A site that mixes exposed aromatic rings with acidic side chains asks two things of a binder: a close nonpolar fit, and polar partners for the charges that it takes away from water. Here the site belongs to a winged helix-turn-helix protein from Alicyclobacillus, and the binder is an antibody Fv. All structures and binding effects are model predictions, and experiments might show otherwise.

Target: MRHFVRHGRVMCPRRGLIDVDVCFYCSYLHQVELDKPGPFITCTAPPPATEAERVAYERLGILELAEAIGNVSEACRERGISRKWFYQLKHRFEQEGLQGLAGRSRRPKK

Starting design: VH: QVQLQESGPGLVKPSETLSLTCTVSGFSLPRSLWHWVRQAPGKGLEWLGVIAPNGNTAYNTPFTSRLTISVDTSKNQFSLKLSSVTAADTAVYYCARRVGRLFDHWGQGTLVTVSS VL: EIVLTQSPDFQSVTPKEKVTITCRASQSISSKLHWYQQKPDQSPKLLIKHASTLQSGIPSRFSGSGSGTDFTLTINSLEAEDAATYYCQQSEQWPPTFGQGTKLEIK

Folding the sequences together gives this model.
């Protein structure tokens, strides 16, 4: 499925809004067309199978966006979360991996 | 601390294939993107292409028919092959790491001369 | 693709002077403009990131400013070791593109 890239961002069916650089690490990536008008990637990533999986991957996508662009504040603004919540998610991921991101916690707003 | 080192022949004949290897030492970062950039003598920097550790690639449009980038993660190496070279391909070739959209580490560069 | 145009192409400079180099983008790139220093016979070195943030280990005489399409690199008190070619690079869009370079020489 083709996903258009706008301002270096792409909407991933699993991760939500991410930097297109994150797609290069994904095993579902097939085609890249980034140096022409109407830039896009194609991938075969399935939608999340469960709500727990959806929540975990969406939160992973937030962490990956910040790493890819090298800017936590920008990633938090784009994803509508606080820096405090971001670092809580990062800590959970470091301790428990993807499973630590599947929890029931609300996303705080600033 | 990551370090990058280019290696390969410094002289290539026209119409042949230019082949270079970049060896990465220090920590292997699975989220780094590995790039080739070249610089013709007295000229600016020209981006050639990128590879991720899982083998995903993208190439600059002028090079899509001639350029292949590959990776061997067991050796911490990635490679460039540029086919059908001409004198216009004479340049210093750099490998570089990109993290956070920045080229934060560069190899020392290797001059490749295309000459009969 | 986003074209970056630097000015000047070349400048002969005296130590201790203030030096200003500009980079103009063909379209808005917000603050996604980075500066590299390349000394003779060396590889490029990241100098300034995100228009204005100094890379670790870079002397404070270097500074950067700008956003949108117009960006400036400033060396407040030039040292002889600053003789190099300076490149801007944008990260707003693929592919990554570089300015044509500004060469500084010491008088």
């Amino acid at each position: 499925m083709r996903h258009f890239v706008r301002h270096g961002r792409v909407m991933c069916p699993r991760r939500g809004l991410i930097d297109v650089d994150v797609c290069f690490y994904c095993s579902y990536l097939h085609q890249v067309e980034l140096d022409k008008p109407g830039p896009f990637i194609t991938c075969t990533a399935p939608p999340p199978a469960t709500e727990a999986e959806r929540v975990a991957y969406e939160r992973l996508g937030i962490l990956e966006l910040a790493e890819a662009i090298g800017n936590v504040s920008e990633a938090c603004r784009e994803r509508g979360i606080s820096r405090k919540w971001f670092y809580q998610l990062k800590h959970r991921f470091e301790q428990e991996g993807l499973q630590g991101l599947a929890g029931r916690s609300r996303r705080p707003k600033k | 601390q990551v370090q990058l080192q280019e290696s390969g022949p410094g002289l290539v004949k026209p119409s042949e294939t230019l082949s270079l290897t970049c060896t990465v030492s220090g920590f292997s970062l699975p989220r780094s993107l590995w790039h080739w950039v070249r610089q013709a003598p007295g000229k600016g920097l020209e981006w050639l292409g990128v590879i991720a550790p899982n083998g995903n690639t993208a190439y600059n449009t002028p090079f899509t028919s001639r350029l292949t980038i590959s990776v061997d993660t067991s050796k911490n190496q990635f490679s460039l092959k540029l086919s059908s070279v001409t004198a216009a391909d004479t340049a210093v070739y750099y490998c570089a790491r990109r993290v956070g959209r920045l080229f934060d580490h560069w190899g020392q560069g290797t001059l490749v001369t295309v000459s009969s | 693709e986003i074209v970056l145009t630097q000015s000047p192409d070349f400048q002969s400079v005296t130590p201790k002077e203030k030096v200003t180099i500009t980079c103009r983008a063909s379209q808005s790139i917000s603050s996604k403009l980075h500066w590299y220093q390349q000394k003779p016979d060396q590889s490029p070195k990241l100098l300034i990131k995100h228009a204005s943030t100094l890379q670790s280990g870079i002397p404070s005489r270097f500074s950067g400013s700008g956003s949108g399409t117009d960006f400036t690199l400033t060396i407040n008190s030039l040292e002889a070791e600053d003789a190099a070619t300076y490149y801007c690079q944008q990260s707003e869009q693929w592919p990554p593109t570089f300015g044509q370079g500004t060469k500084l020489e010491i008088k």

Numbering is sequential along each chain, and residues marked VH or VL are the binder's. Each candidate is made from the baseline, the best design so far.

## Candidate 1

Against the target, the VH Arg98 to Asp variant is predicted to perform far worse than the baseline. The arginine forms a salt bridge with target Asp21, whereas the variant cannot be placed reliably. Replacing attraction with like-charge repulsion is the likely cause.

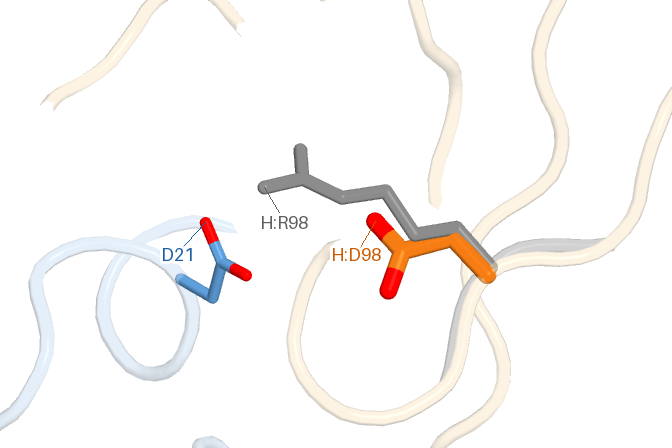
VH Arg98 (gray) to Asp (orange), with target Asp21 (blue). These views use one predicted model apiece and draw its polar contacts as dashes; the description keeps to bonds found in a majority of the models.

## Candidate 2

Following VH Arg31 to Ile, the binder is expected to bind more weakly. Isoleucine lies against target Tyr25, Glu67 and Ala68, but gives up the Glu67 salt bridge, the Glu64 contact and a backbone hydrogen bond to Tyr25. Its packing apparently does not repay these losses.

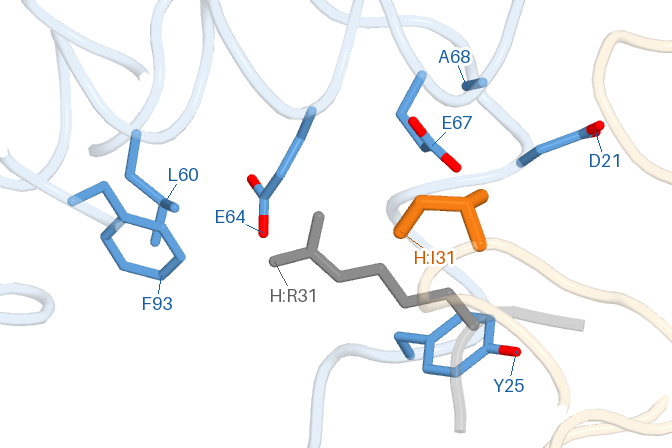
VH Arg31 to Ile, with target Tyr25, Glu64, Glu67 and Ala68.

## Candidate 3

With VH Leu33 to Arg, predicted binding suffers severely. Leucine rests against target Asp21, Phe24 and Tyr25, and with arginine no dependable binding mode emerges. Despite the nearby acid, a long, charged side chain probably fits poorly beside the rings.

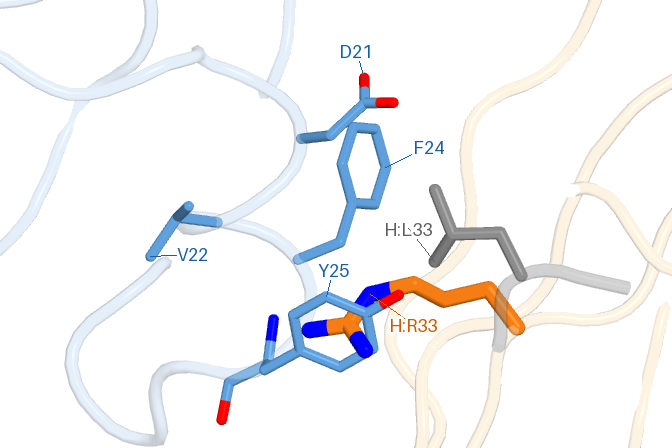
VH Leu33 to Arg, laid onto the baseline pose, with target Asp21, Phe24 and Tyr25.

## Candidate 4

The VH Gly100 to Val variant performs worse than the baseline in the model. Glycine only skims target residues Glu67 to Gly70. Valine meets target Asp19 and Ala68, and some contacts form elsewhere, while VL Pro95 leaves target Asp35. These changes do not clearly explain the decline.

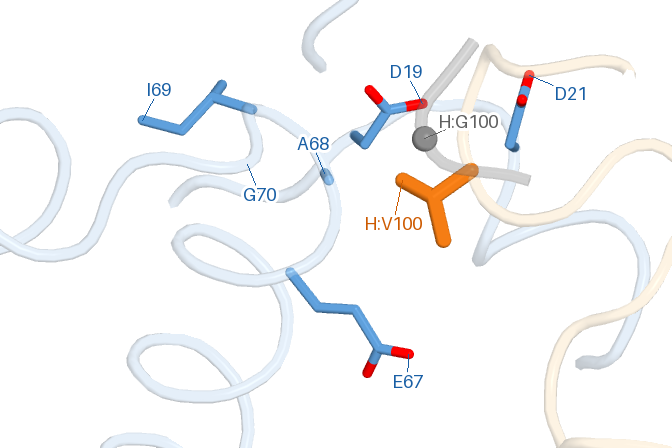
VH Gly100 to Val, with target Asp19 and Glu67 to Gly70.

## Candidate 5

After VH Asn56 to Ser, the binder is predicted to bind far more weakly. This CDR-H2 asparagine hydrogen-bonds to the target backbone at Phe24 and Cys26 and contacts Phe24 and Leu29. Serine, probably too short to do the same, leaves the complex without a reliable structure.

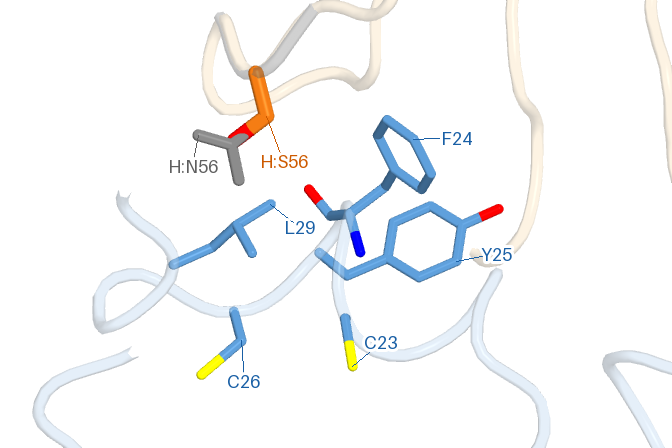
VH Asn56 to Ser, laid onto the baseline pose, with target Phe24, Cys26 and Leu29.

## Candidate 6

For VH Asn54 to Arg, computed binding suffers. Asparagine hydrogen-bonds to the target backbone at Phe24 and Tyr25, while arginine merely grazes Tyr25 and Ser27. VH Asn56 also loses its hydrogen bonds, which suggests that the two asparagines work together.

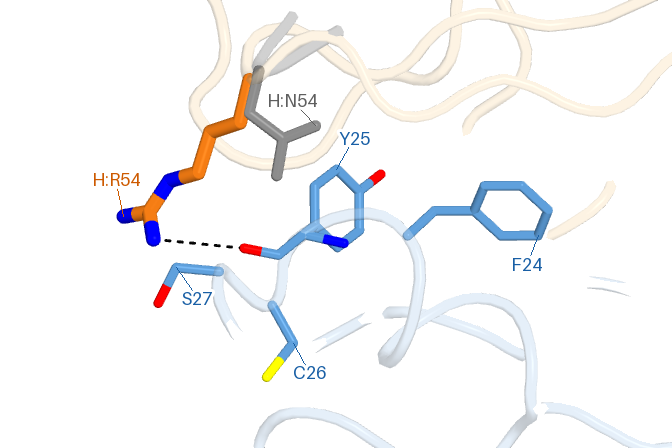
VH Asn54 to Arg, with target Phe24, Tyr25, Cys26 and Ser27.

## Candidate 7

The VH Asn56 to Ile variant is predicted to fare worse than the baseline. Isoleucine contacts target Leu29 and His30, but its side chain cannot hydrogen-bond. VH Asn54 loses its bonds to the target backbone too, again pointing to a coupled pair.

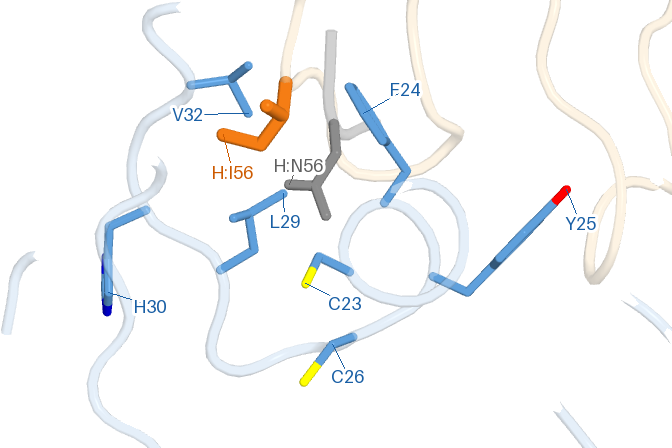
VH Asn56 to Ile, with target Phe24, Cys26, Leu29 and His30.

## Candidate 8

Following VH Val99 to Arg, the binder is expected to bind more strongly, and it becomes the baseline. Valine makes no lasting contact, and arginine only brushes target Glu67. However, target Tyr25 gains hydrogen bonds from the backbone of VH Ser32 and Leu33, and packing from VH Pro53. The benefit may reflect better loop seating and added positive charge near an acidic helix.

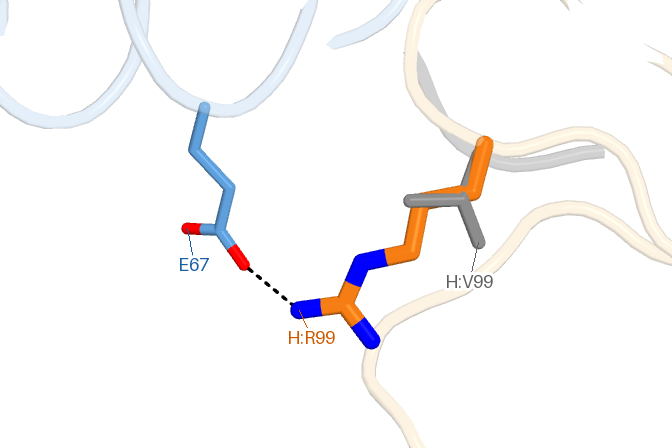
VH Val99 to Arg, with target Glu67.

## Candidate 9

With VH Arg31 to Leu, predicted binding improves, and the mutation is carried forward. Salt bridges to target Glu64 and Glu67 disappear, as do the backbone hydrogen bonds from VH positions 31 and 33 to target Tyr25. Leucine instead nestles among target Val22, Tyr25, Glu67 and Ala68. Reaching Val22, which isoleucine does not, may make the difference, although the two are tested on different baselines.

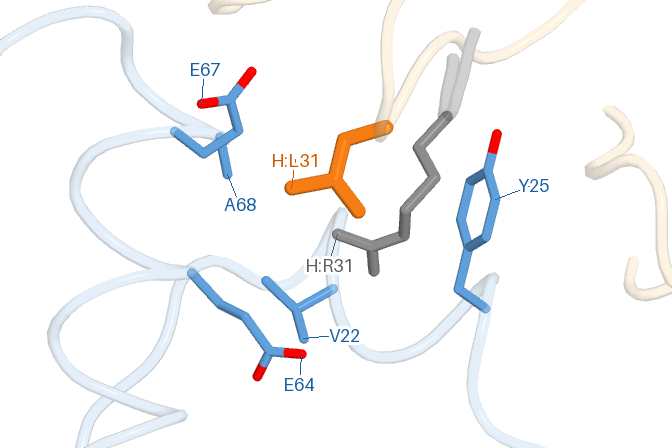
VH Arg31 to Leu, with target Val22, Tyr25, Glu64, Glu67 and Ala68.

## Candidate 10

The VH Leu33 to Ile variant is computed to perform far worse than the baseline. Packing against target Asp21, Phe24 and Tyr25 gives way to an uncertain arrangement. Since both this isomer and arginine fare poorly, the position seems to require leucine's shape as well as its hydrophobicity.

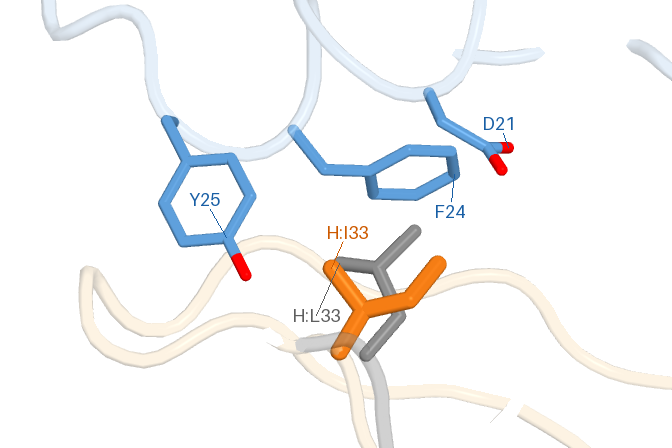
VH Leu33 to Ile, with target Asp21, Phe24 and Tyr25.

## Candidate 11

After VH Pro30 to Asp, the modelled binder binds more weakly. Proline has only a glancing contact with target Glu67, and aspartate puts a negative charge beside that acid. Repulsion may shift CDR-H1, since VH Leu31 loses target Val22.

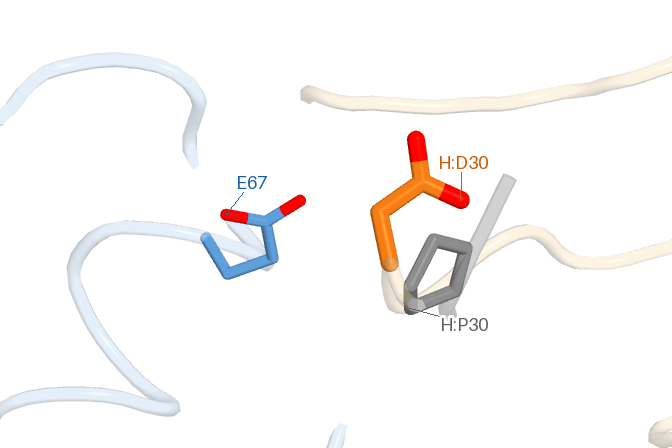
VH Pro30 to Asp, with target Glu67.

## Candidate 12

For VH Ala58 to Lys, predicted binding is essentially unaffected, and the baseline stands. Alanine contacts target Phe24 and Val32, while lysine contacts Phe24 and Leu34 and forms a salt bridge with Asp35. Lost packing, of VH Val50 against target Phe24 and VL Glu92 against target His7, may cancel the gain.

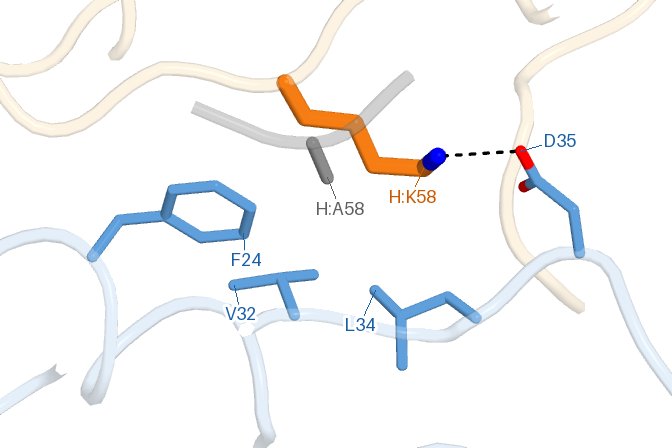
VH Ala58 to Lys, with target Phe24, Val32, Leu34 and Asp35.

## Candidate 13

The VH Gly100 to Arg variant is predicted to outperform the baseline and replaces it. Glycine, in this background, shares a backbone hydrogen bond with target Ala68. Arginine instead forms a salt bridge with target Glu67, hydrogen-bonds to its backbone and lies along Ile69 and Gly70. VH Pro30 also settles against target Glu67. Reach and positive charge, which valine lacks, probably account for the gain.

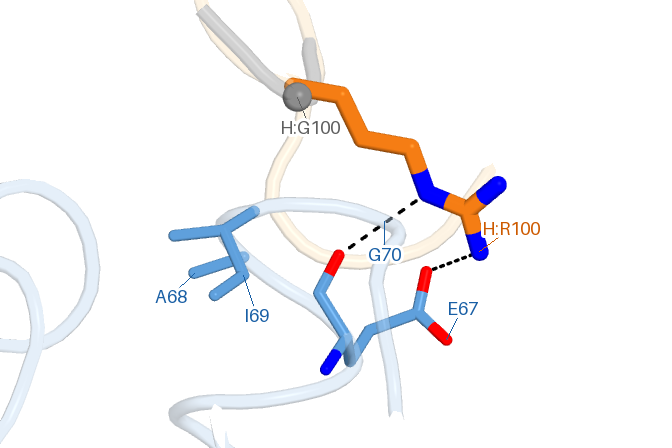
VH Gly100 to Arg, with target Glu67, Ala68, Ile69 and Gly70.

## Candidate 14

Following VH Ala58 to Ile, the binder is expected to bind more weakly. Both side chains contact target Phe24 and Val32. Although some contacts form elsewhere, VH Trp47 loses target Leu34 and VH Val50 loses target Phe24. Branched isoleucine may crowd a space that flexible lysine can adapt to.

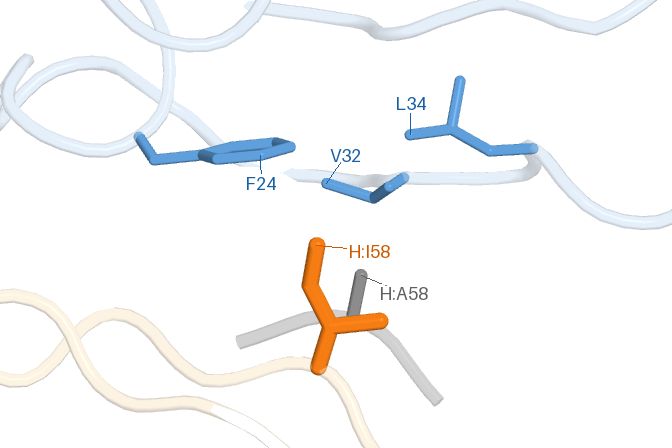
VH Ala58 to Ile, with target Phe24, Val32 and Leu34.

## Candidate 15

With VH Ala52 to Val, computed binding suffers greatly. Valine keeps alanine's contacts with target Phe24 and Tyr25, but VH Leu31 loses target Val22 and Tyr25, and VH Pro30 loses target Glu67. The extra bulk plausibly pries CDR-H1 away, outweighing polar contacts gained at target Asp21.

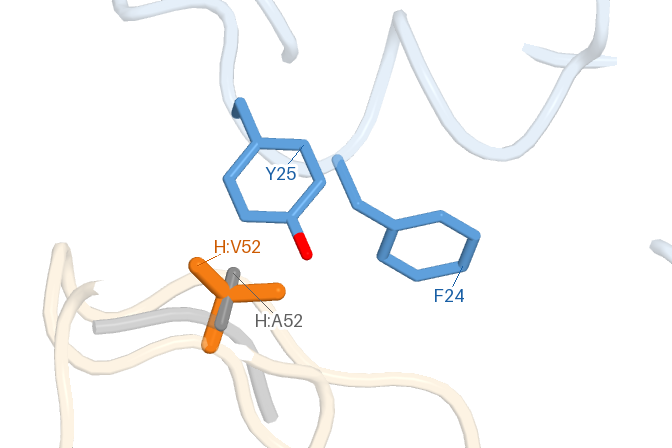
VH Ala52 to Val, with target Phe24 and Tyr25.

## Candidate 16

The VH Val50 to Leu variant is predicted to perform on par with the baseline and is not retained. Either side chain rests against target Phe24, so this position appears to have some spare room.

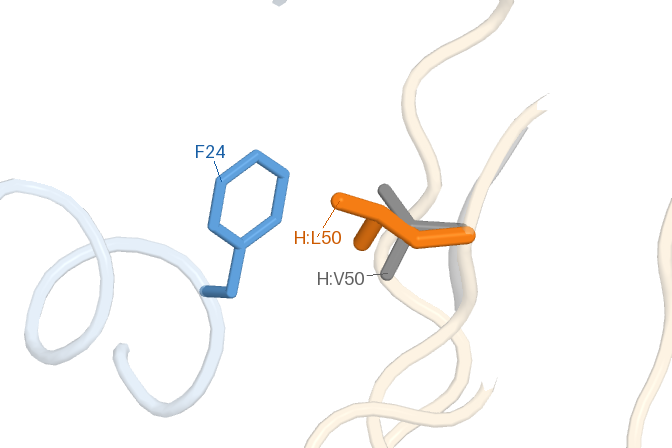
VH Val50 to Leu, with target Phe24.

## Candidate 17

After VL Glu92 to Asp, the binder is expected to bind about as strongly as before, and the baseline is unchanged. The shorter acid preserves the hydrogen bond and packing with target His7 and the backbone bond with Gly8, which likely explains the tolerance.

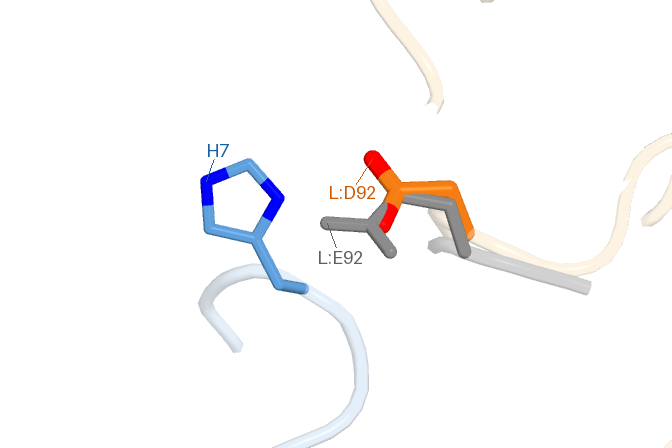
VL Glu92 to Asp, with target His7.

## The best design and what the target favors

The best design combines VH Arg31 to Leu, Val99 to Arg and Gly100 to Arg. It is predicted to bind far better than the starting design, with a confidently modelled interface.

Final design: VH: QVQLQESGPGLVKPSETLSLTCTVSGFSLPLSLWHWVRQAPGKGLEWLGVIAPNGNTAYNTPFTSRLTISVDTSKNQFSLKLSSVTAADTAVYYCARRRRRLFDHWGQGTLVTVSS VL: EIVLTQSPDFQSVTPKEKVTITCRASQSISSKLHWYQQKPDQSPKLLIKHASTLQSGIPSRFSGSGSGTDFTLTINSLEAEDAATYYCQQSEQWPPTFGQGTKLEIK

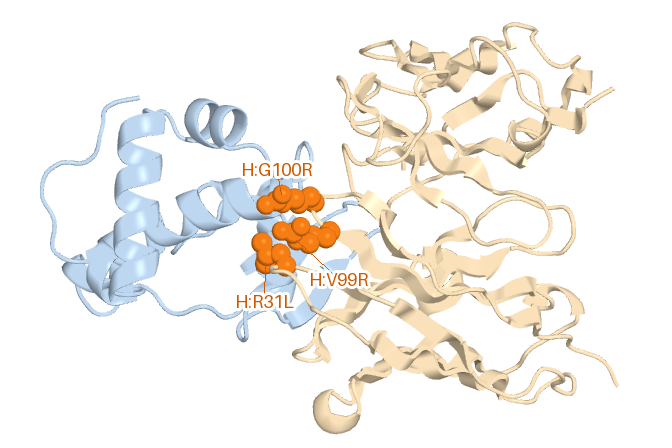
The final complex, with the target pale blue, the binder pale orange and side chains that differ from the start as orange spheres.

The predictions favor a closely fitted nonpolar surface around target Phe24 and Tyr25, with leucine at VH 31 and 33 and alanine at VH 52. Beside it, VH Asn54 and Asn56 supply amides that bond to the target backbone. The target's acids favor arginines in CDR-H3: VH Arg99 and Arg100 pair with target Glu67 in the final model, and VH Arg101 with target Asp19. VH Arg98 is worth keeping, although its bridge to target Asp21 is not present in every model. VH 50 accepts valine or leucine, VH 58 alanine or lysine, and VL 92 either acid.

The predictions disfavor aspartate at VH 30 or 98, the tested replacements of either asparagine, and arginine at VH 33, so positive charge is not a general remedy. They also disfavor the β-branched side chains tried at VH 31, 33, 52, 58 and 100, where shape appears to matter as much as hydrophobicity.